# Mutating a minibinder against a HindI endonuclease subunit-like domain

The surface covered by the binder was mostly helical and came from two stretches of the target chain. An early stretch offered alanines flanked by aspartates, and a later one ran from basic residues, past a threonine and a glutamine, to a methionine with glutamates nearby. The target was the Type I restriction enzyme HindI endonuclease subunit-like C-terminal domain-containing protein.

Target sequence: MRQASERGEALGLSDDEVAFYDALETNDSAVKVLGDEALRAIARELVATVRANVTIDWTVRENVRAQLRVLVKRILRKHGYPPDKQEKATRTVLEQAEMLSEQWAAA

The starting design was a 94-residue minibinder that laid its first two helices across this surface.

Starting sequence: SRRRLYRIFLKIRRVQVRLLLRRLARDPEADDKAQELWIAMIAVFRRIRRRTDDEEDIVRIMARELVRYMESIGVDAEGDEEAFAEEFREALAQ

A model of the two together, with the target as the first chain:
Amino acid sequence: MRQASERGEALGLSDDEVAFYDALETNDSAVKVLGDEALRAIARELVATVRANVTIDWTVRENVRAQLRVLVKRILRKHGYPPDKQEKATRTVLEQAEMLSEQWAAA
Amino acid sequence: SRRRLYRIFLKIRRVQVRLLLRRLARDPEADDKAQELWIAMIAVFRRIRRRTDDEEDIVRIMARELVRYMESIGVDAEGDEEAFAEEFREALAQ
Repeated sequence: MRQASERGEALGLSDDEVAFYDALETNDSAVKVLGDEALRAIARELVATVRANVTIDWTVRENVRAQLRVLVKRILRKHGYPPDKQEKATRTVLEQAEMLSEQWAAA
Repeated sequence: SRRRLYRIFLKIRRVQVRLLLRRLARDPEADDKAQELWIAMIAVFRRIRRRTDDEEDIVRIMARELVRYMESIGVDAEGDEEAFAEEFREALAQ
């Protein structure tokens, strides 16, 4: 059971940000190295970056997907995400971004 | 609504990953296997959202898919489907 009253930080993320936070959190060593606040900052920046760089058809445009991959890696590197985990996290984030853009387009 | 369905999916997938990681506590590939489950559930959600808006249908489908995934990677989960579904229901009640 999640301890719902543990921290106000858990209440400060949108659904989209939580999805990216969860993706980053699958690597337990990243949580230990960076801490909860840094992971939240990364998640917020990821949502903002995806929103600024995706179009309705980006999933079929290889050049746009490749550009987003570079931006995601840069965000992870900037915040000190464990280097040995950056490739896996980038892949997971890109798959989540694809689903999120579908949700935005369908709305 | 479509946004409600997405929120249900996010909550359930988080629980799926947590349950899997508990089963894989000593597995050196646990993170990789959790990542693959995470990604695989995206395809499952795409199919769910085309077929149903019903919360209970999502719960049952994703519990079955977790069992399937666990068995595909050699983790015995036969008979756990209902227990997983109950975990998802509890998470959704929050």

Every structure and binding effect described here was computed, and none was measured. Each step introduced one or more mutations into the parent, the best design up to that point, and was judged against it.

## Step 1: Y6F

Binder Y6, in helix 1, lay against target M99 and Q103 and hydrogen-bonded to Q96. With Y6F, the design was predicted to rank far above the parent as a binder.

F6 gave up the hydrogen bond, kept target M99 and reached D15 and L100, while binder I42 picked up target Q96. The site probably suited a wholly nonpolar ring, with the hydroxyl costing more to bury than its bond repaid. Y6F was carried forward.

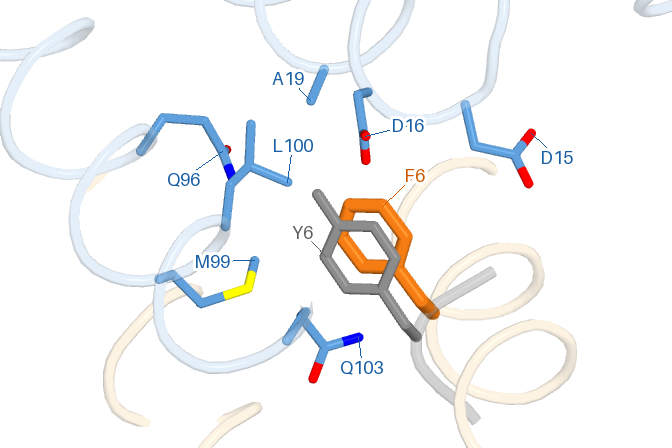
Y6F, with the old side chain in gray, the new one in orange, and target residues including D15, Q96, M99 and L100 in blue. These views use one predicted model apiece and draw its polar contacts as dashes; only those that persist from model to model count as bonds in the text.

## Step 2: W38L

Binder W38, in helix 2, spanned both stretches of the target, touching A19, D22, A23, T92 and Q96. With W38L in place, predicted binding was stronger than for the parent.

Leucine covered a smaller patch, target A23, T26 and T92. Elsewhere, binder Q35 gained a hydrogen bond to target T92, and binder F6 and R46 met target Q103 and M99, respectively. The bulky indole may have kept the helices from settling. This design became the parent.

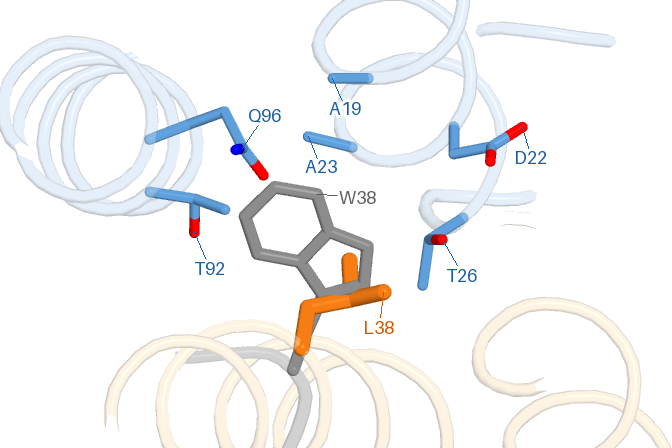
W38L among target A19, D22, A23, T26, T92 and Q96.

## Step 3: L21R

Binder L21, in helix 1, only grazed target M1 and R2. Introduced into the binder, L21R left the predicted affinity about where it was.

The arginine hydrogen-bonded to the backbone of target T26 and formed a salt bridge with D28. At the rim, water probably competed well enough for these groups to cancel any gain. The parent stayed.

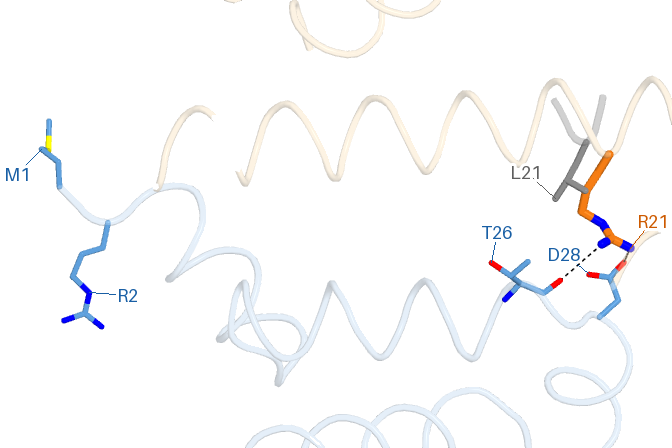
L21R with target M1, R2, T26 and D28.

## Step 4: R14Q

Binder R14, in helix 1, formed salt bridges with target E9 and D22. With R14Q, the design was expected to rank alongside the parent.

Glutamine kept hold of target D22 through a hydrogen bond, and it also touched A4 and bonded to its backbone. Neutral polar contacts apparently could stand in for the charged ones. The mutation was not kept.

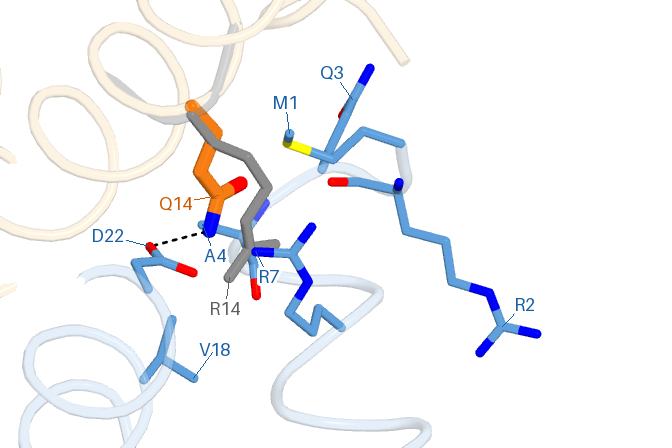
R14Q with target residues including A4, V18 and D22.

## Step 5: E36N

Binder E36, in helix 2, paired with target K88 and R91. With E36N in place, modelled binding was about the same as for the parent.

Asparagine hydrogen-bonded to target K88, and target K85 switched partners from binder D32 to D31. The lost salt bridges may have been worth little, or been offset by a new one between binder R3 and target D15. E36 was retained.

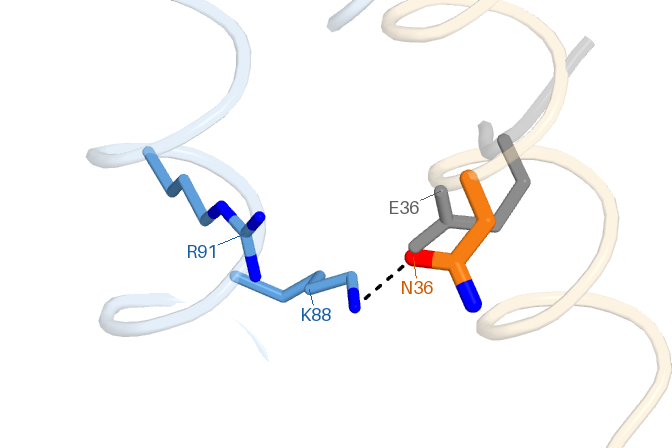
E36N beside target K88 and R91.

## Step 6: R49T

Binder R49, in helix 2, rested on target M99, paired with E102 and hydrogen-bonded to Q103. R49T gave a computed affinity that was essentially conserved.

Threonine made no lasting contact with the target, and target M99 gained binder F9 as a neighbour while losing R46. The long arginine thus seemed dispensable despite its contacts. The parent was unchanged.

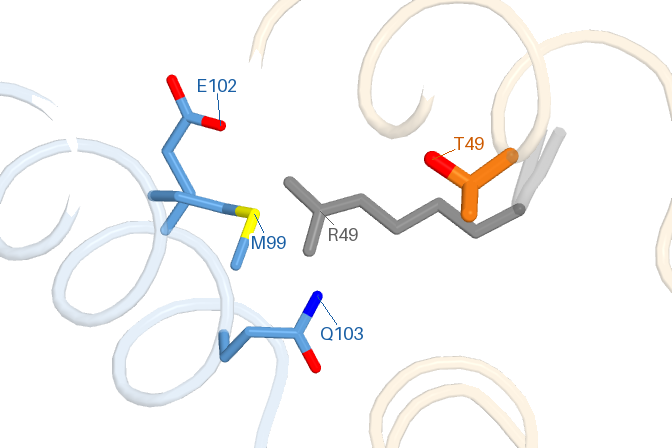
R49T with target M99, E102 and Q103.

## Step 7: R2Q+L21R+L38Y

Binder R2 touched target A106, binder L21 brushed the target's N-terminus, and binder L38 sat on target A23, T26 and T92. With R2Q+L21R+L38Y, the design was predicted to rank above the parent.

Q2 had no stable partner, and R21 again bonded to the backbone of target T26. Y38 kept the leucine's contacts, added target D22 and Q96, and hydrogen-bonded to Q96 and the A19 backbone. Slimmer than tryptophan and tipped with a hydroxyl, tyrosine plausibly tied the two target stretches together without crowding them. It was never tested alone, however, so the gain belonged to the set. All three mutations were carried forward.

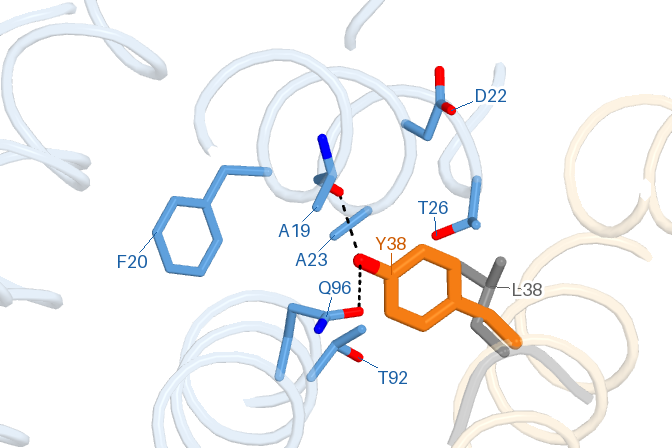
L38Y among target residues including A19, D22, A23, T26, T92 and Q96.

## Step 8: R7Y+F9M+K11L

In helix 1, binder R7 formed a salt bridge with target D15, binder F9 skimmed target M99, and binder K11 had no regular partner. With R7Y+F9M+K11L in place, predicted binding was far weaker than for the parent.

Y7 hydrogen-bonded to target D15 and touched M1 and A4, L11 met target Q3 and A4, and M9 made no persistent contact. Binder L10 came off target D15, and binder Y38 lost its packing against target Q96. The missing charge pair or disturbed packing around position 9 could have been responsible, but the effects could not be separated. The set was dropped.

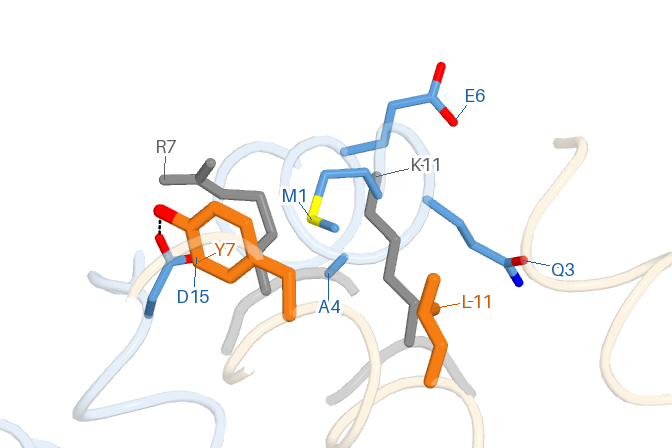
R7Y and K11L with target M1, Q3, A4, E6 and D15.

## Step 9: Y38H+I39R+M62R

Binder Y38 linked target A19 and Q96, binder I39 lay on target T92, and binder M62, in helix 3, made no sustained target contact. Introduced together, Y38H+I39R+M62R compromised the predicted affinity.

Histidine bonded to target T26 and the D22 backbone but no longer reached A19, T92 or Q96. R39 paired with target E95 while approaching the like charge of R91, and R62 found no partner on the target. Both the broken link and the repulsion were plausible causes, as was an effect of R62 on the binder's fold. The parent stood.

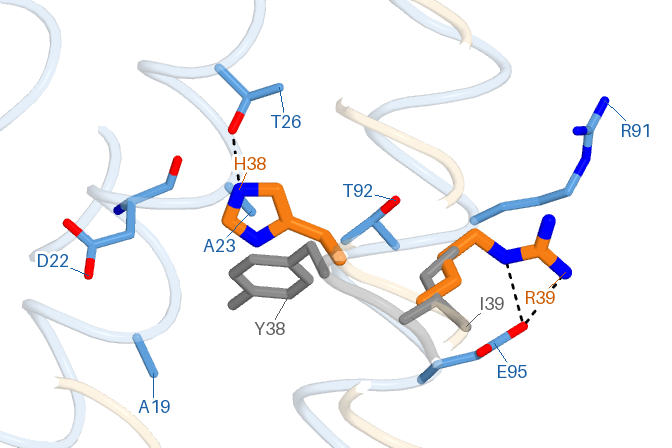
Y38H and I39R with target residues including D22, T26, R91, T92 and E95.

## Step 10: D31N

Binder D31, early in helix 2, touched target N27 and D28, bonded to the D28 backbone and paired with K85. With D31N, the design was computed to rank level with the parent.

Asparagine lost the salt bridge but added a hydrogen bond to target D28, which also paired with binder R21. With both an acid and a base nearby, removing the charge was probably an even trade. D31 stayed.

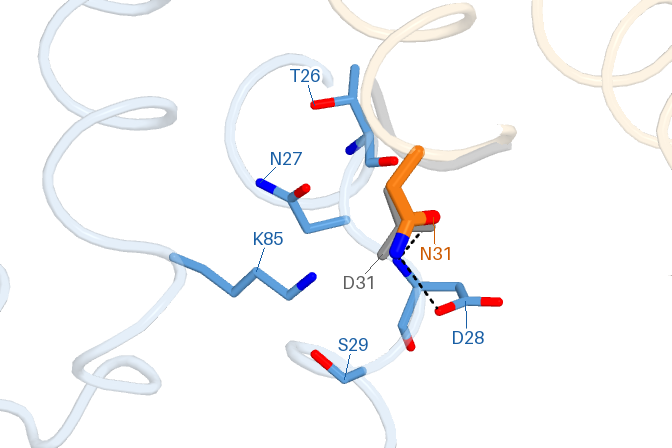
D31N beside target T26, N27, D28, S29 and K85.

## Step 11: F9Y

Binder F9 made only glancing contact with target M99. With F9Y in place, modelled binding was far weaker than for the parent.

Y9 touched target M99 just as lightly, and binder R46 and R49 even gained polar contacts with target E98 and Q103, respectively. The contacts did not explain the loss. One possibility was that the hydroxyl disturbed nonpolar packing within the binder. The mutation was discarded.

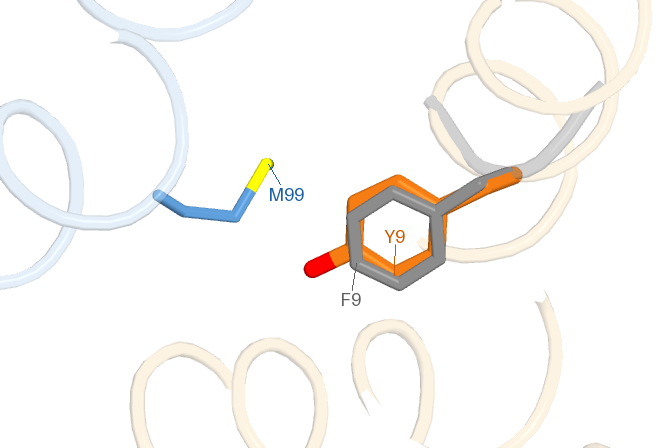
F9Y near target M99.

## Step 12: F6V+Q35Y+I39L

Binder F6 nestled among target D15, M99, L100 and Q103. Binder Q35 hydrogen-bonded to target T92 and the K88 backbone, and binder I39 also touched T92. F6V+Q35Y+I39L severely compromised the predicted affinity.

Valine fell short of target D15 and L100. Y35 traded the glutamine's hydrogen bonds for one to target Y81 and spread onto T26, which binder Y38 lost, while L39 touched target R91, T92 and E95. Underfilling the site at position 6 would fit its sensitivity in step 1, although the other mutations could have contributed. None was kept.

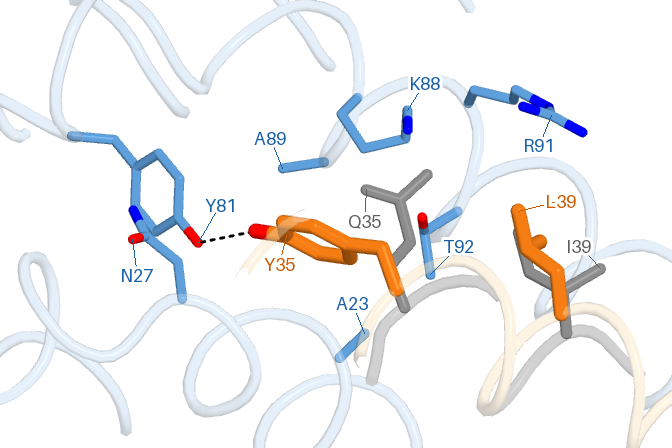
Q35Y and I39L with target residues including N27, Y81, K88, R91 and T92.

## Step 13: R14K

In this parent, binder R14 paired with target D22. With R14K, the design was predicted to rank alongside the parent.

Lysine preserved that salt bridge and added one to target E25. Taken with R14Q, this suggested that several long polar side chains could serve opposite target D22. The arginine remained.

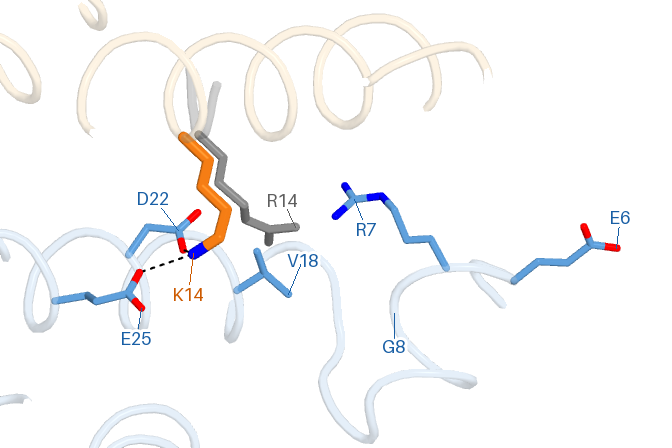
R14K with target residues including V18, D22 and E25.

## Step 14: K11E+D32P+Q94Y

Binder D32, in helix 2, lay against target K88 in a salt bridge, whereas binder K11 and the terminal Q94 had no consistent target contact. With K11E+D32P+Q94Y in place, binding was expected to be far weaker than for the parent.

The variant could not be placed reliably on the target, so there were no new contacts to read. Proline may have distorted helix 2, and the charge reversal at position 11 may have weakened attraction to the target's acidic stretch. The set was dropped.

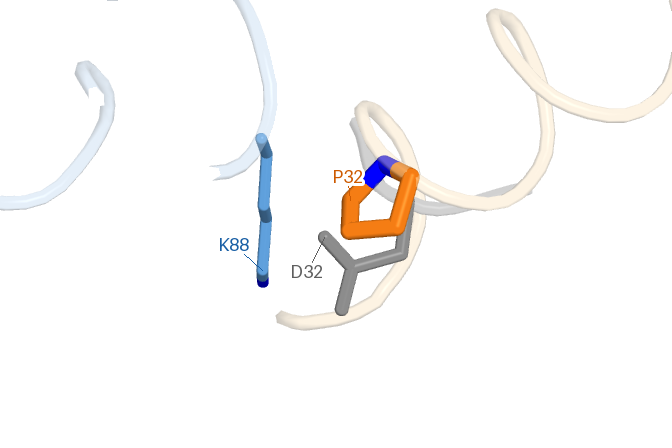
D32P near target K88, with the variant laid onto the parent's pose.

## Step 15: R49K

Binder R49 now held only a salt bridge to target E102. Introduced into the binder, R49K conserved the predicted affinity.

Lysine exchanged that bridge for a hydrogen bond to target Q103. As with threonine, the pairing with E102 appeared to matter little. The parent was retained.

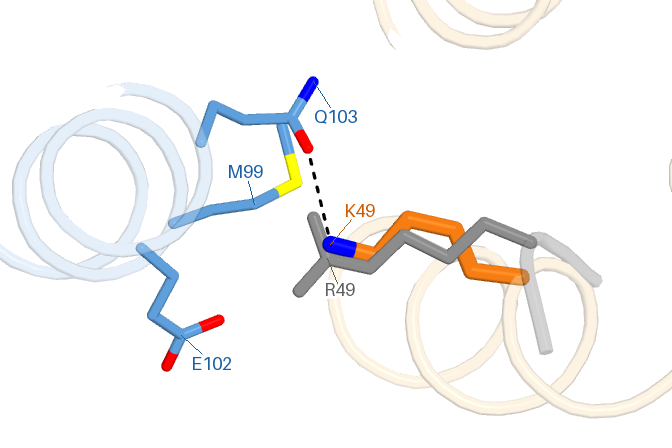
R49K beside target M99, E102 and Q103.

## Step 16: R21T

Binder R21 hydrogen-bonded to the backbone of target T26. With R21T, the design was computed to rank about even with the parent.

Threonine did not engage the target, and binder Q35 moved a hydrogen bond from target T92 to T26. Together with step 3, this argued that R21 had contributed little to the gain in step 7. The parent kept its arginine.

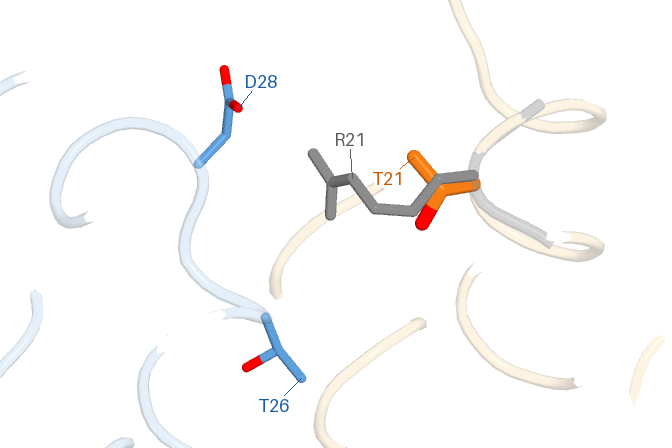
R21T with target T26 and D28.

## Step 17: R49Y

Binder R49 was still paired with target E102. With R49Y in place, predicted binding was much the same as for the parent.

The ring found no stable contact, though binder R3 gained a hydrogen bond to target Q103. Tolerance of small, basic and aromatic residues alike suggested that position 49 was peripheral. The mutation was not adopted.

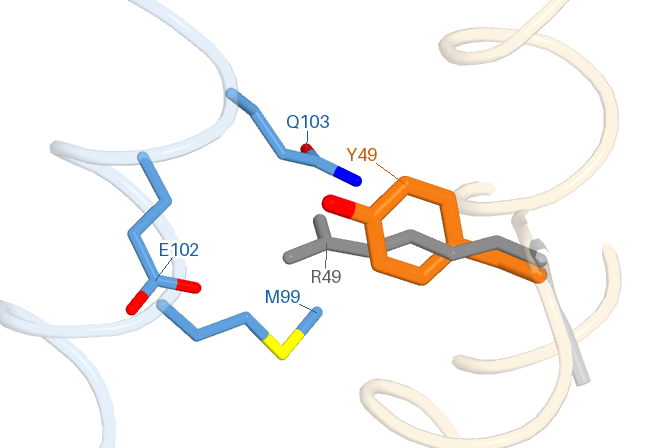
R49Y near target M99, E102 and Q103.

## Step 18: D32Y

Binder D32 both leaned on target K88 and paired with its charge. D32Y gave a modelled affinity close to the parent's.

Tyrosine still lay against the lysine, so the salt bridge was apparently replaceable. That made loss of this charge alone an unlikely explanation for step 14. The parent was unchanged.

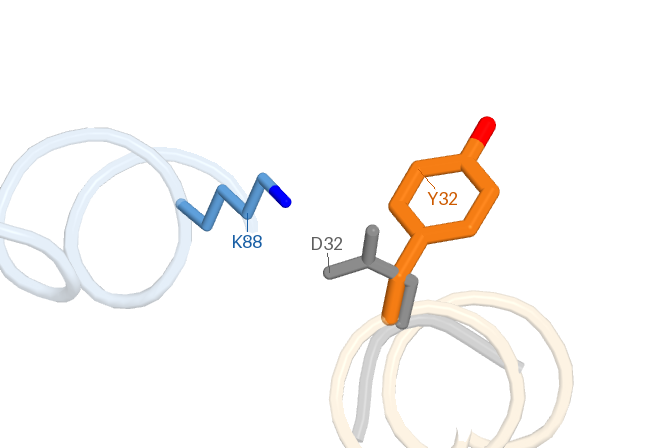
D32Y beside target K88.

## Step 19: F45H

Binder F45, in helix 2, pressed against target M99. With F45H, the design was predicted to rank far below the parent.

Histidine still touched the methionine, but binder L10 lost target D15, and binder Y38 lost both its packing and its hydrogen bond with target Q96. Binder D31 also came close to the like charge of target D28. A smaller, polar ring probably suited the methionine poorly and may have shifted the binder's seating. F45 was retained.

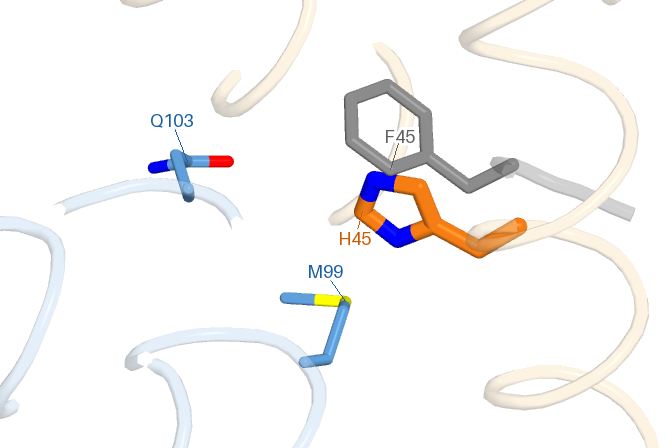
F45H with target M99 and Q103.

## The final design: R2Q+Y6F+L21R+W38Y

The best design overall was the one made in step 7, and it was predicted to bind far better than the start, with a confidently modelled interface.

Final sequence: SQRRLFRIFLKIRRVQVRLLRRRLARDPEADDKAQELYIAMIAVFRRIRRRTDDEEDIVRIMARELVRYMESIGVDAEGDEEAFAEEFREALAQ

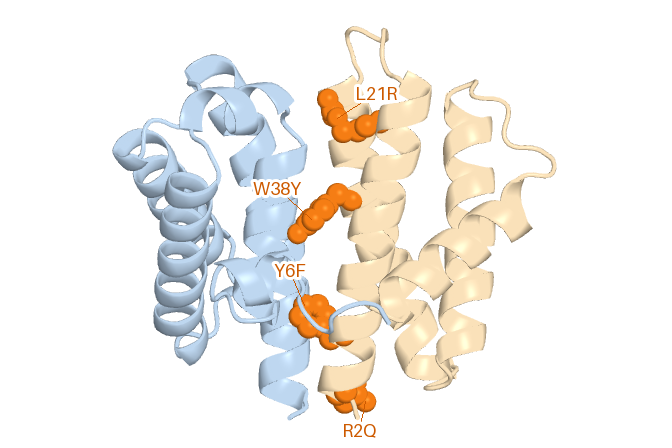
The whole final complex, with the target in pale blue, the binder in pale orange and the side chains that differ from the start as orange spheres.

## What this target wants from a binder

The predictions favored nonpolar side chains around target M99 and L100. Phenylalanine at binder positions 6, 9 and 45 each did far better than a more polar ring in a single-mutation comparison, even though F9 hardly reached the target. At position 38, leucine was preferred to tryptophan, and the best design had a tyrosine linking target A19 and Q96, although its own share was not isolated.

Around this core, the favored design set binder R7 against target D15, a long polar residue at position 14 against target D22, and binder Q35 and I39 on target T92. R7, Q35 and I39 were changed only in combinations, so their individual importance remained uncertain. Binder positions 21, 31, 32, 36 and 49 tolerated substitution, and extra salt bridges at the rim brought no predicted gain.

The predictions argued most clearly against adding polarity to the three phenylalanines. Less directly, they disfavored a small residue at position 6, histidine at 38, a positive charge beside target R91, an acid at 11 and proline in helix 2.